# Tuning a minibinder against a TetR family regulator

The target is a TetR family transcriptional regulator from Burkholderiaceae, possibly just one domain of the protein.

Target sequence: MARPRQFDAQTALSAAQDAFWAKGYNATSTRELTQAMGLTQPSLYNAFGDKRTLFLQALEDYLNHTLRERIARLEGTLPPAQALEAFFAESIERGVSDPQHRGCMLINTALDASADDPELAAIVAEELTTLGHFFERTIRAGQADGTVDPTLAARDVSATLLSVQIGLRVMSRVMPDRALLEASVRPVLALLERKPRGTT

The site is mostly helical, mixing charged side chains with small nonpolar patches. A 73-residue minibinder meets it with a β-sheet.

Starting binder: MKLVSVTTTPSGLISVFSYEDKDGERYMVLLYKQENGSYLLFYENEIYKIKPSEVPSAKTDKEVVEEAIKILE

Computed backbone of the complex, before any changes:
């Protein structure tokens, strides 16, 4: 049973997410958050708790509408090779089309938190592990259906794809050049192709 | 809707379109060109199968996306 609210909680959370995504947890002040959310400070705390709890909710909402949604939508709907292509094509398009070039909130959080906040770093690591598992099982599915090179060590290649995704999203913050982002992905996608080889 | 940009995969089978609505909100549409000649369109959190006969005037992937969205509206 939901309690009545004086404001739209989802709209407020989205505004907080945009602020955190643009500036990060530490650099975003409570005043900036209340201004962005259209709330008073008491209303913010009553609805969302403290700044840290709000940040974790914003990050969770971000993941549900980005990485988790993308994986859920692509897996099982597209053939494995095309699911991997689509995953990176969406990452490239988000990087190029974002007028603020904010990168990935998850990866940005990882870079900000790993040394100073082990609990948050563990949360981020778990999500990145989930992404790596998606890559690995999708590679294996493509190997099983004959569209991905069966000689590849799926675990090693999945770690490479994870590294490429991280690099791509970091580059998109400062070098959101379509040609560069496409070039960063093209060789690893080509690696996956089942290639006829002349034996000599 | 107004096309902002598009990313097409090396295979040419996947294209991701970024659009802007009249309120300035950005959204993405994914087009997958299946082997059987039909399309999968990922739009507004839904997946639609589009036959070429349903978009007979479309000559480009962009036109397929935009004509299909008009039909789904």
């Amino acid at each position: 049973m939901a309690r009545p609210r004086q404001f739209d909680a989802q709209t407020a959370l989205s505004a907080a997410q945009d602020a955190f995504w643009a500036k990060g947890y530490n650099a975003t002040s409570t005043r900036e958050l209340t201004q962005a959310m259209g709330l008073t400070q008491p209303s913010l705390y009553n609805a969302f708790g403290d700044k840290r709890t709000l940040f974790l909710q914003a990050l969770e909402d971000y993941l549900n509408h980005t990485l988790r949604e993308r994986i859920a939508r692509l897996e099982g709907t597209l053939p494995p090779a095309q699911a991997l292509e689509a995953f990176f094509a969406e990452s490239i398009e988000r990087g190029v089309s974002d007028p603020q070039h904010r990168g990935c909130m998850l990866i940005n959080t990882a870079l900000d938190a790993s040394a100073d906040d082990p609990e948050l770093a563990a949360i981020v690591a778990e999500e990145l592990t989930t992404l790596g598992h998606f890559f690995e099982r999708t590679i294996r599915a493509g190997q099983a259906d004959g569209t991905v090179d069966p000689t590849l060590a799926a675990r090693d290649v999945s770690a490479t794809l994870l590294s490429v995704q991280i690099g791509l999203r970091v580059m998109s913050r400062v070098m959101p050049d379509r040609a560069l982002l496409e070039a960063s992905v093209r060789p690893v996608l080509a690696l996956l192709e089942r290639k006829p080889r002349g034996t000599t | 809707m107004k096309l902002v940009s598009v990313t097409t995969t090396p295979s040419g089978l996947i294209s991701v379109f970024s659009y802007e609505d009249k309120d300035g909100e950005r959204y993405m549409v994914l087009l997958y060109k299946q082997e059987n000649g039909s399309y999968l369109l990922f739009y507004e959190n839904e997946i639609y199968k589009i036959k070429p006969s349903e978009v007979p005037s479309a000559k480009t992937d962009k036109e397929v996306v935009e004509e299909a969205i008009k039909i789904l509206e």

Binder strands 1 and 2 cover target Ala86, Ala89 and Glu93, with Arg178 at the sheet's edge. Strands 3 to 5 reach target Glu90, Arg73, Thr77 and Leu78. Every target residue discussed is numbered 69 or higher, and every binder residue lower.

All structures and outcomes here are computed predictions, untested by experiment.

## Round 1: V6Q, I14V, F42N, N45G

Introducing V6Q, I14V, F42N and N45G sharply decreases predicted affinity. In the starting binder, Val6 makes a backbone hydrogen bond to target Arg178, Ile14 rests against Gln82 and Ala86, Phe42 covers Arg73, Thr77 and Leu78, and Asn45 grazes Glu69. The variant cannot be placed reliably, so its contacts offer no explanation. The starting binder remains the working design.

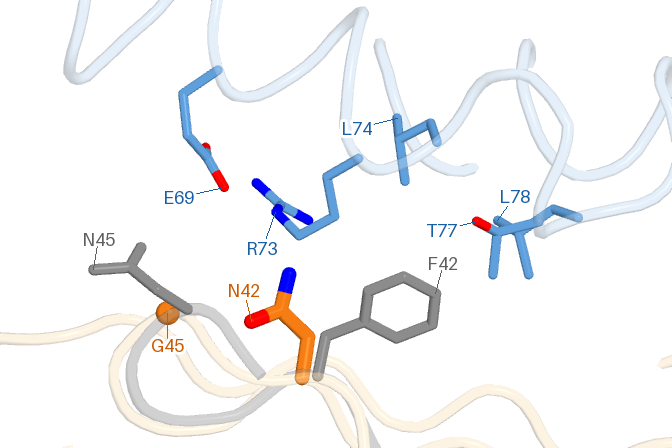
F42N and N45G overlaid on the earlier pose, with old side chains gray, new ones orange, and target Glu69, Arg73, Thr77 and Leu78 blue. Dashes in these pictures mark polar contacts in a single prediction; a bond that most other predictions lack is treated as absent in the text.

## Round 2: L40K

The L40K mutant is expected to bind more avidly than the working design. On strand 4, Leu40 only skims target Thr77 and Leu78, whereas Lys40 hydrogen-bonds to the Thr77 backbone. A long side chain ending in a donor probably suits this spot better than a hydrophobe with little to bury. L40K is kept.

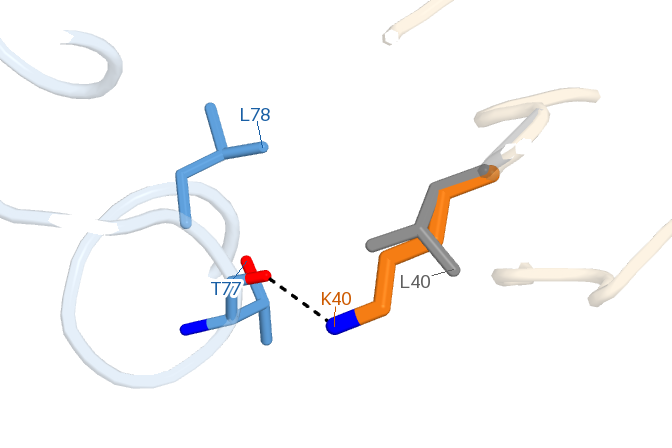
L40K beside target Thr77 and Leu78.

## Round 3: R26K, M28L, K40L, L41I

Following R26K, M28L, K40L and L41I, predicted binding is far worse. The hydrogen bonds from binder Arg26 and Lys40 to the target backbone, at Ser97 and Thr77 respectively, disappear. Met28 lies along target Glu90, Glu93 and Arg94, but Leu28 reaches only Arg94. Position 41 makes no lasting contact either way. Even conservative-looking swaps alter reach, and these losses may add up. None is kept.

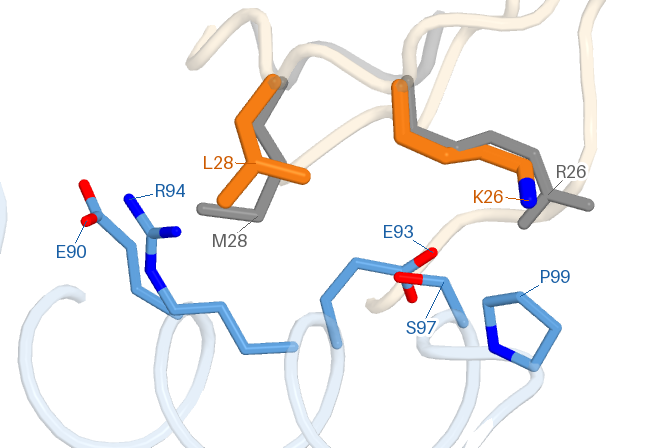
M28L and R26K near target Glu90, Glu93, Arg94, Ser97 and Pro99.

## Round 4: M28L, I47Y, V55I

Introducing M28L, I47Y and V55I greatly lowers modelled affinity, so the set is dropped. Binder Tyr47 adds contact with target Arg73 and a hydrogen bond to Thr77, while position 55 stays off the interface. Leu28 again gives up target Glu90 and Glu93. Flexible methionine may follow this helix better than branched leucine, though M28L is not tested alone.

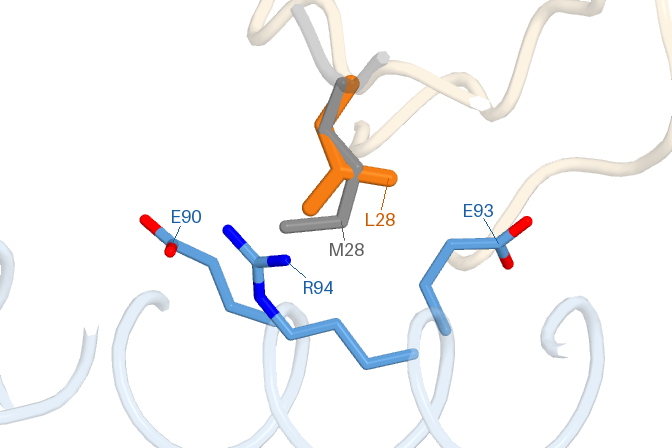
M28L facing target Glu90, Glu93 and Arg94.

## Round 5: V6Q, L13S, S18T, F42E

The V6Q, L13S, S18T, F42E mutant is predicted to bind much less avidly and is discarded. Binder Gln6 and Thr18 preserve the hydrogen bonds at their positions, but Ser13 loses most of leucine's contact with target Gln82. Glu42 forms a salt bridge with target Arg73 while leaving Thr77 and Leu78 and sitting near Glu69. Repulsion there could offset the bridge.

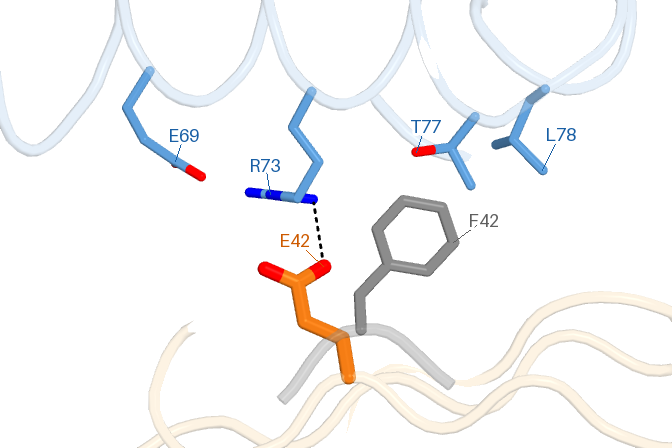
F42E among target Glu69, Arg73, Thr77 and Leu78.

## Round 6: S18T, L30S, F42N

Following S18T, L30S and F42N, the target is predicted to be bound better. Binder Thr18 retains hydrogen bonds to target Glu93 and Ser97 and now leans against Ser97. Ser30 largely withdraws from target Glu90, perhaps helpfully uncovering a charge that leucine crowds. Asn42 keeps only the Arg73 contact, while binder Tyr32 gains contact with Thr77 and a hydrogen bond to Arg73. The contributions cannot be separated, and all three changes carry forward.

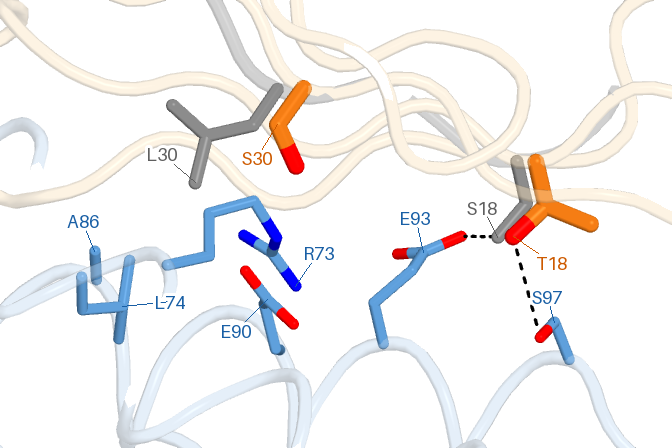
S18T and L30S with target Arg73, Glu90, Glu93 and Ser97.

## Round 7: T7N, I14N, N42D

Introducing T7N, I14N and N42D cuts predicted affinity steeply, and none stays. Binder Thr7 nestles against target Ala89, Ile92 and Glu93 and hydrogen-bonds to Glu93 and Arg178. Asn7 hardly engages them. Asn14 gains hydrogen bonds to target Gln82 and Glu85 but puts a polar group against Ala86, and Asp42 pairs with Arg73 close to the like-charged Glu90. Losing threonine's combined methyl and hydroxyl contacts plausibly outweighs the new bonds.

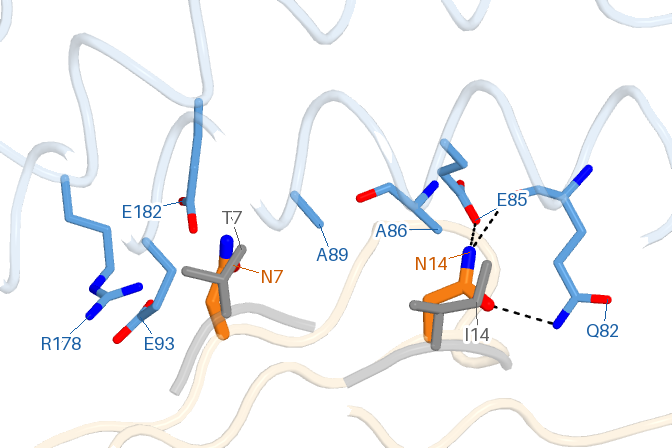
T7N and I14N near target Gln82, Glu85, Ala86, Ala89, Glu93 and Arg178.

## Round 8: Q34M

The Q34M mutant is expected to bind about as well as the working design. On strand 3, Gln34 has no persistent target contact, while Met34 reaches target Leu78. That nonpolar contact brings no evident benefit, so glutamine stays.

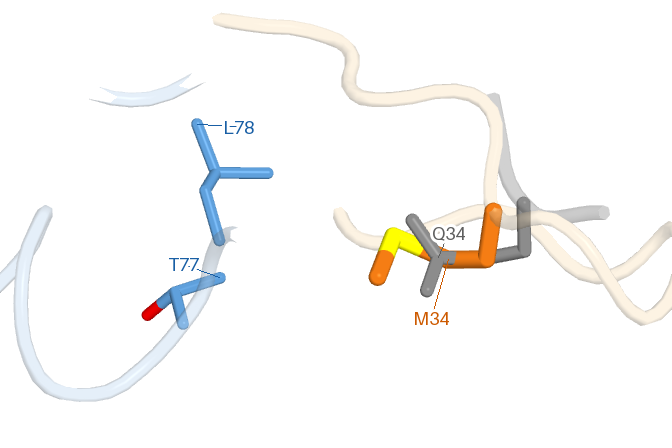
Q34M beside target Thr77 and Leu78.

## Round 9: Y32M

Following Y32M, modelled binding is worse. Binder Met32 still lies against target Thr77 and Leu78 but lacks tyrosine's hydrogen bond to Arg73. Since this change comes alone, it suggests that the hydroxyl, the rigid ring or both matter. Tyr32 is retained.

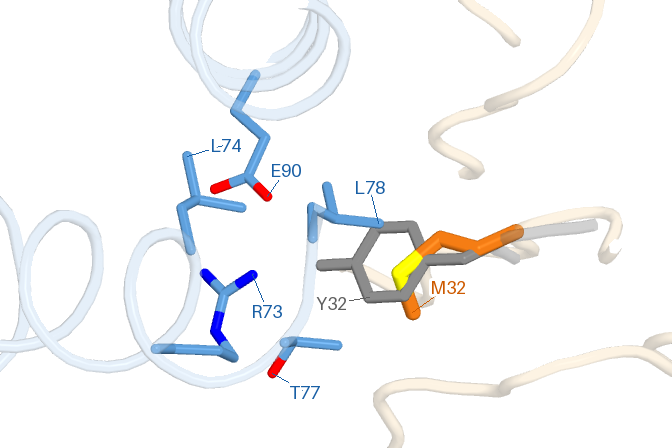
Y32M among target Arg73, Leu74, Thr77, Leu78 and Glu90.

## Round 10: V6H, V16R, T18H, R26N

Introducing V6H, V16R, T18H and R26N severely reduces predicted affinity, leaving no dependable binding geometry. In the working design, which stands, Val16 fits against target Ala89, Glu90 and Glu93, Thr18 and Arg26 bond to Ser97, and the Val6 backbone bonds to Arg178. Larger residues at 16 and 18 might push the sheet off the helix.

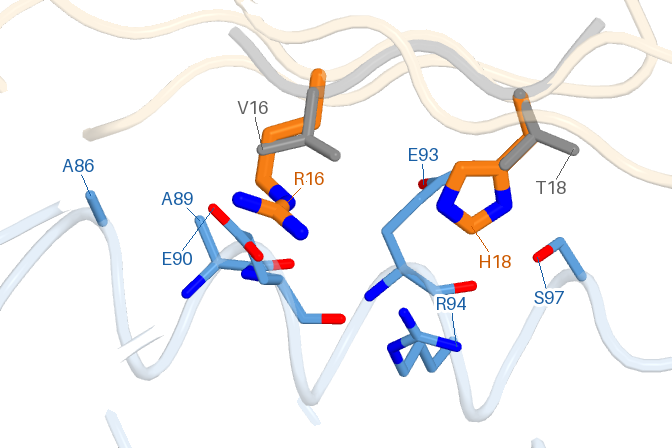
V16R and T18H overlaid on the earlier pose, with target Ala89, Glu90, Glu93 and Ser97.

## Round 11: V6A, S11T, S30Y, I47R

The V6A, S11T, S30Y, I47R mutant is predicted to bind far less avidly and is set aside. Binder Ala6 and Arg47 preserve contacts with target Arg178 and Arg73, respectively. Thr11 loses serine's hydrogen bond to Glu85, while Tyr30 presses against Arg73 and Glu90 and bonds to the latter. The contacts don't readily explain so large a drop, though crowding at 30 or positive charge beside Arg73 could contribute.

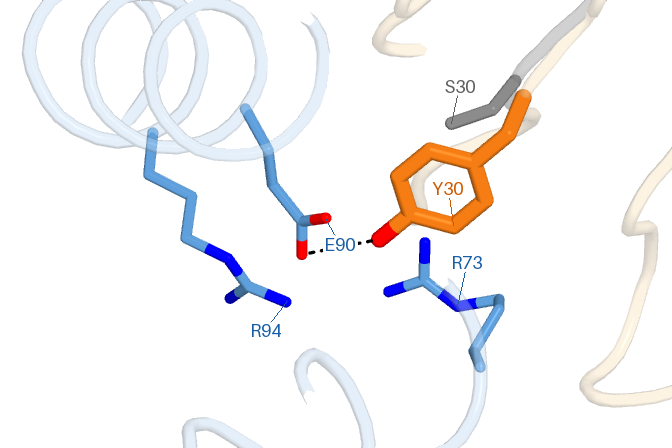
S30Y near target Arg73, Glu90 and Arg94.

## Round 12: L13Q, V16R, R26Q

Following L13Q, V16R and R26Q, computed binding is far worse, with no trustworthy placement. These changes replace the binder residues meeting target Gln82, Ala89 and Ser97, respectively, and none is kept. Arginine at 16 might seem suited to neighboring Glu90 and Glu93, but may simply not fit. Both V16R variants also lose Arg26, so the cause stays open.

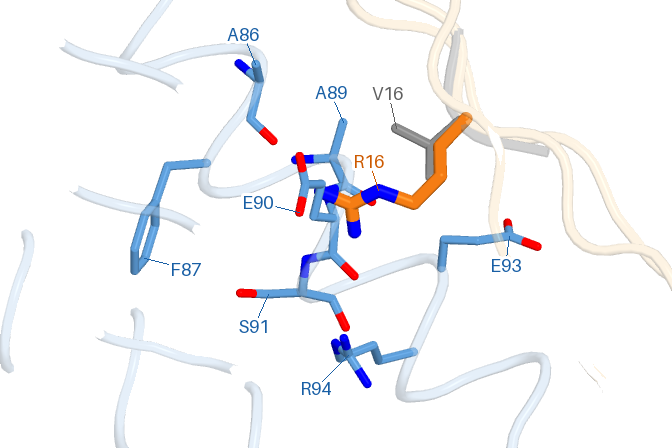
V16R overlaid on the earlier pose, with target Ala86, Ala89, Glu90 and Glu93.

## Round 13: T18S, Y27F, N42F

Introducing T18S, Y27F and N42F leaves predicted affinity essentially unchanged. Binder Ser18 still bonds to target Glu93 and Ser97, Phe42 contacts Glu69 and Arg73, and position 27 remains out of steady contact. Undoing two of round 6's changes at no clear cost hints that L30S matters most there, although Y27F clouds the comparison. The working design stays.

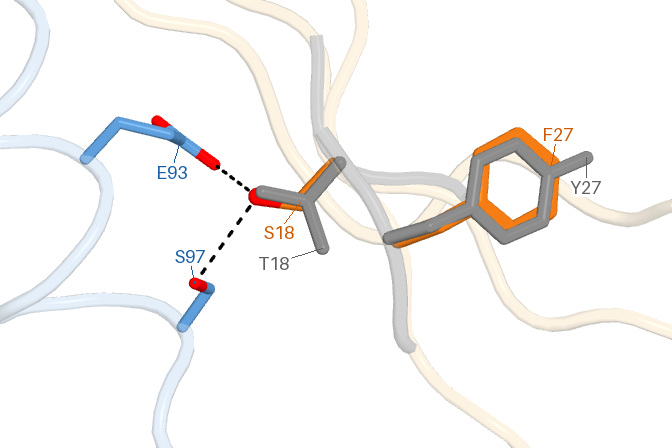
T18S and Y27F with target Glu93 and Ser97.

## Round 14: F17W, T18Y, Y32L

The F17W, T18Y, Y32L mutant is expected to bind much less avidly and is dropped. No reliable complex emerges, so only the old contacts offer clues. Binder Phe17 merely brushes target Glu93. Tyrosine may be too large to replace Thr18 beside Glu93 and Ser97, and leucine cannot reproduce Tyr32's hydrogen bond to Arg73.

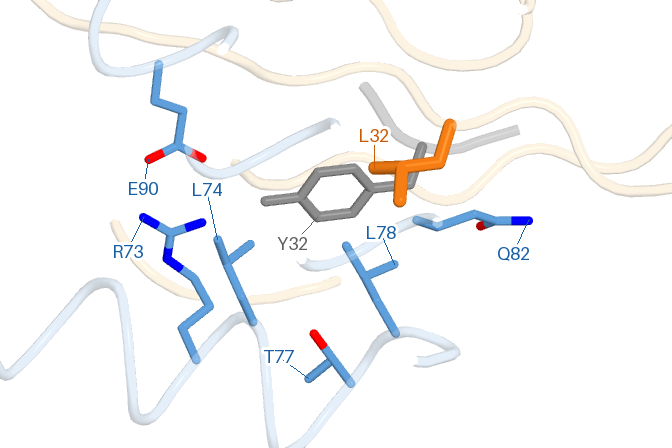
Y32L with target Arg73, Leu74, Thr77, Leu78, Gln82 and Glu90.

## Round 15: V6Q, L13S, I14V, I47V

Following V6Q, L13S, I14V and I47V, predicted binding is better, and all four are kept. Binder Ser13 hydrogen-bonds to target Glu85 and, through its backbone, to Gln82. Gln6 and Val14 preserve their predecessors' contacts, and Val47 touches Thr77 as well as Arg73. Elsewhere, binder Ser30 bonds to Glu90, and Tyr32 trades Thr77 for Leu74 and Ala86. Smaller side chains may let the sheet settle more snugly. Three of these changes also appear in losing sets, so context matters.

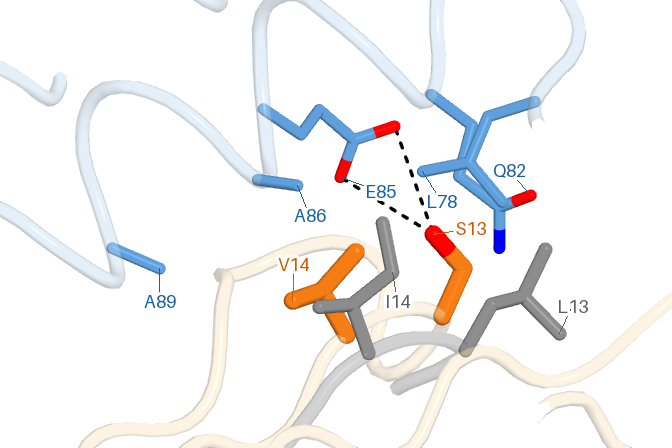
I14V and L13S near target Leu78, Gln82, Glu85, Ala86 and Ala89.

## Round 16: S5V, Y32Q, Q34N, K40S

Introducing S5V, Y32Q, Q34N and K40S drastically lowers modelled affinity and leaves the binder's position uncertain. Each replaced residue hydrogen-bonds to the target: Ser5 to Glu93, Tyr32 to Arg73 and Glu90, Gln34 now to Gln82, and Lys40 to Thr77. Valine lacks a hydroxyl, and the other replacements may be too short. None carries forward.

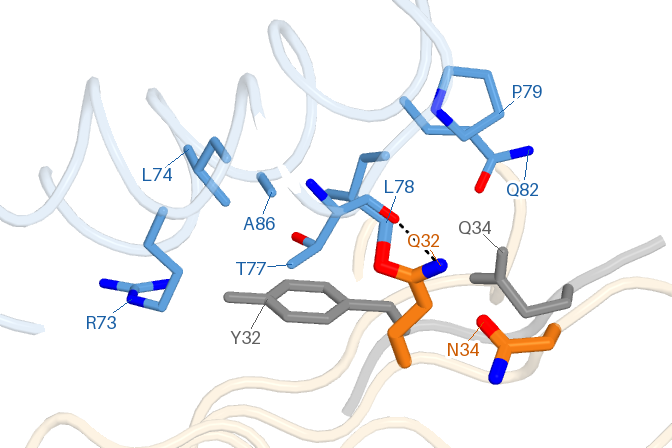
Y32Q and Q34N with target Arg73, Leu74, Leu78, Gln82 and Ala86.

## Round 17: S38T

The S38T mutant is predicted to bind much as the working design does. Neither residue at this strand 4 position holds a target contact, and binder Ser13 loses its bond to target Glu85 without apparent cost. Ser38 stays.

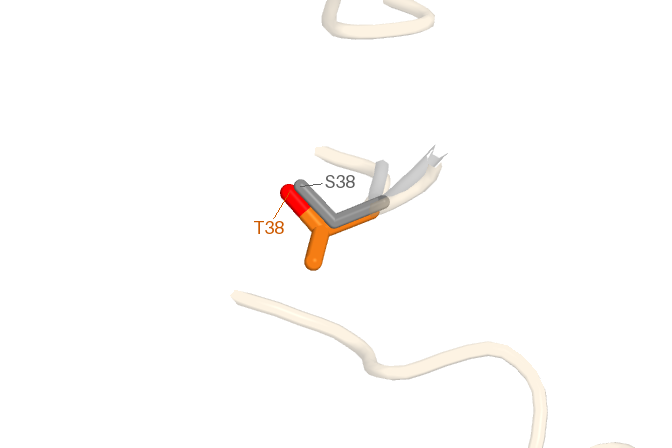
S38T, with no target residue close enough to draw.

## What the predictions favor

The best design comes from round 15 and is predicted to bind far better than the start, with a confidently modelled interface. It carries V6Q, L13S, I14V, S18T, L30S, L40K, F42N and I47V.

Final binder: MKLVSQTTTPSGSVSVFTYEDKDGERYMVSLYKQENGSYKLNYENEVYKIKPSEVPSAKTDKEVVEEAIKILE

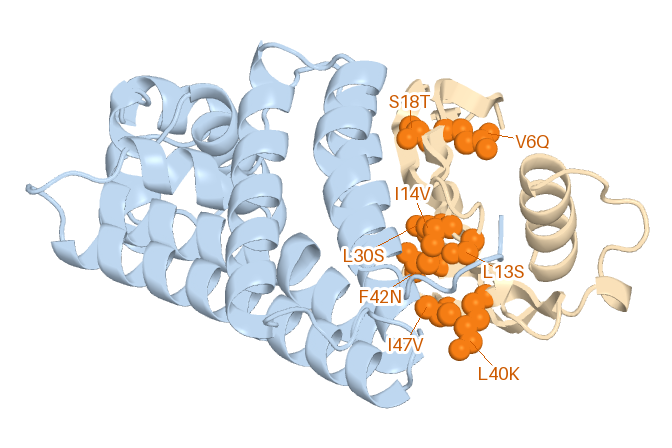
The final complex, with the target pale blue, the binder pale orange and side chains that differ from the start as orange spheres.

The predictions favor compact side chains against the target's central helix: Val14 and Val16 over its alanines, and small hydroxyl-bearing residues at binder positions 5, 7, 18 and 30 facing Glu93 and Glu90. Loop serines 11 and 13 meet target Glu85. Longer side chains complete the interface, with Met28 along Glu90 and Arg94, Arg26 and Lys40 bonding to target backbone, and Tyr32 combining nonpolar contact with hydrogen bonds. Only Lys40 and Tyr32 have their advantage supported by single changes.

Binder positions 34 and 38 look more tolerant, and 42 accepts asparagine or phenylalanine. On the weaker evidence of grouped changes, the predictions disfavor bulk at 16, 18 or 30, asparagine at 7, leucine at 28, and acids at 42, where target glutamates flank Arg73. Glycine at 45 is also suspect, being the only round 1 change absent from the final binder.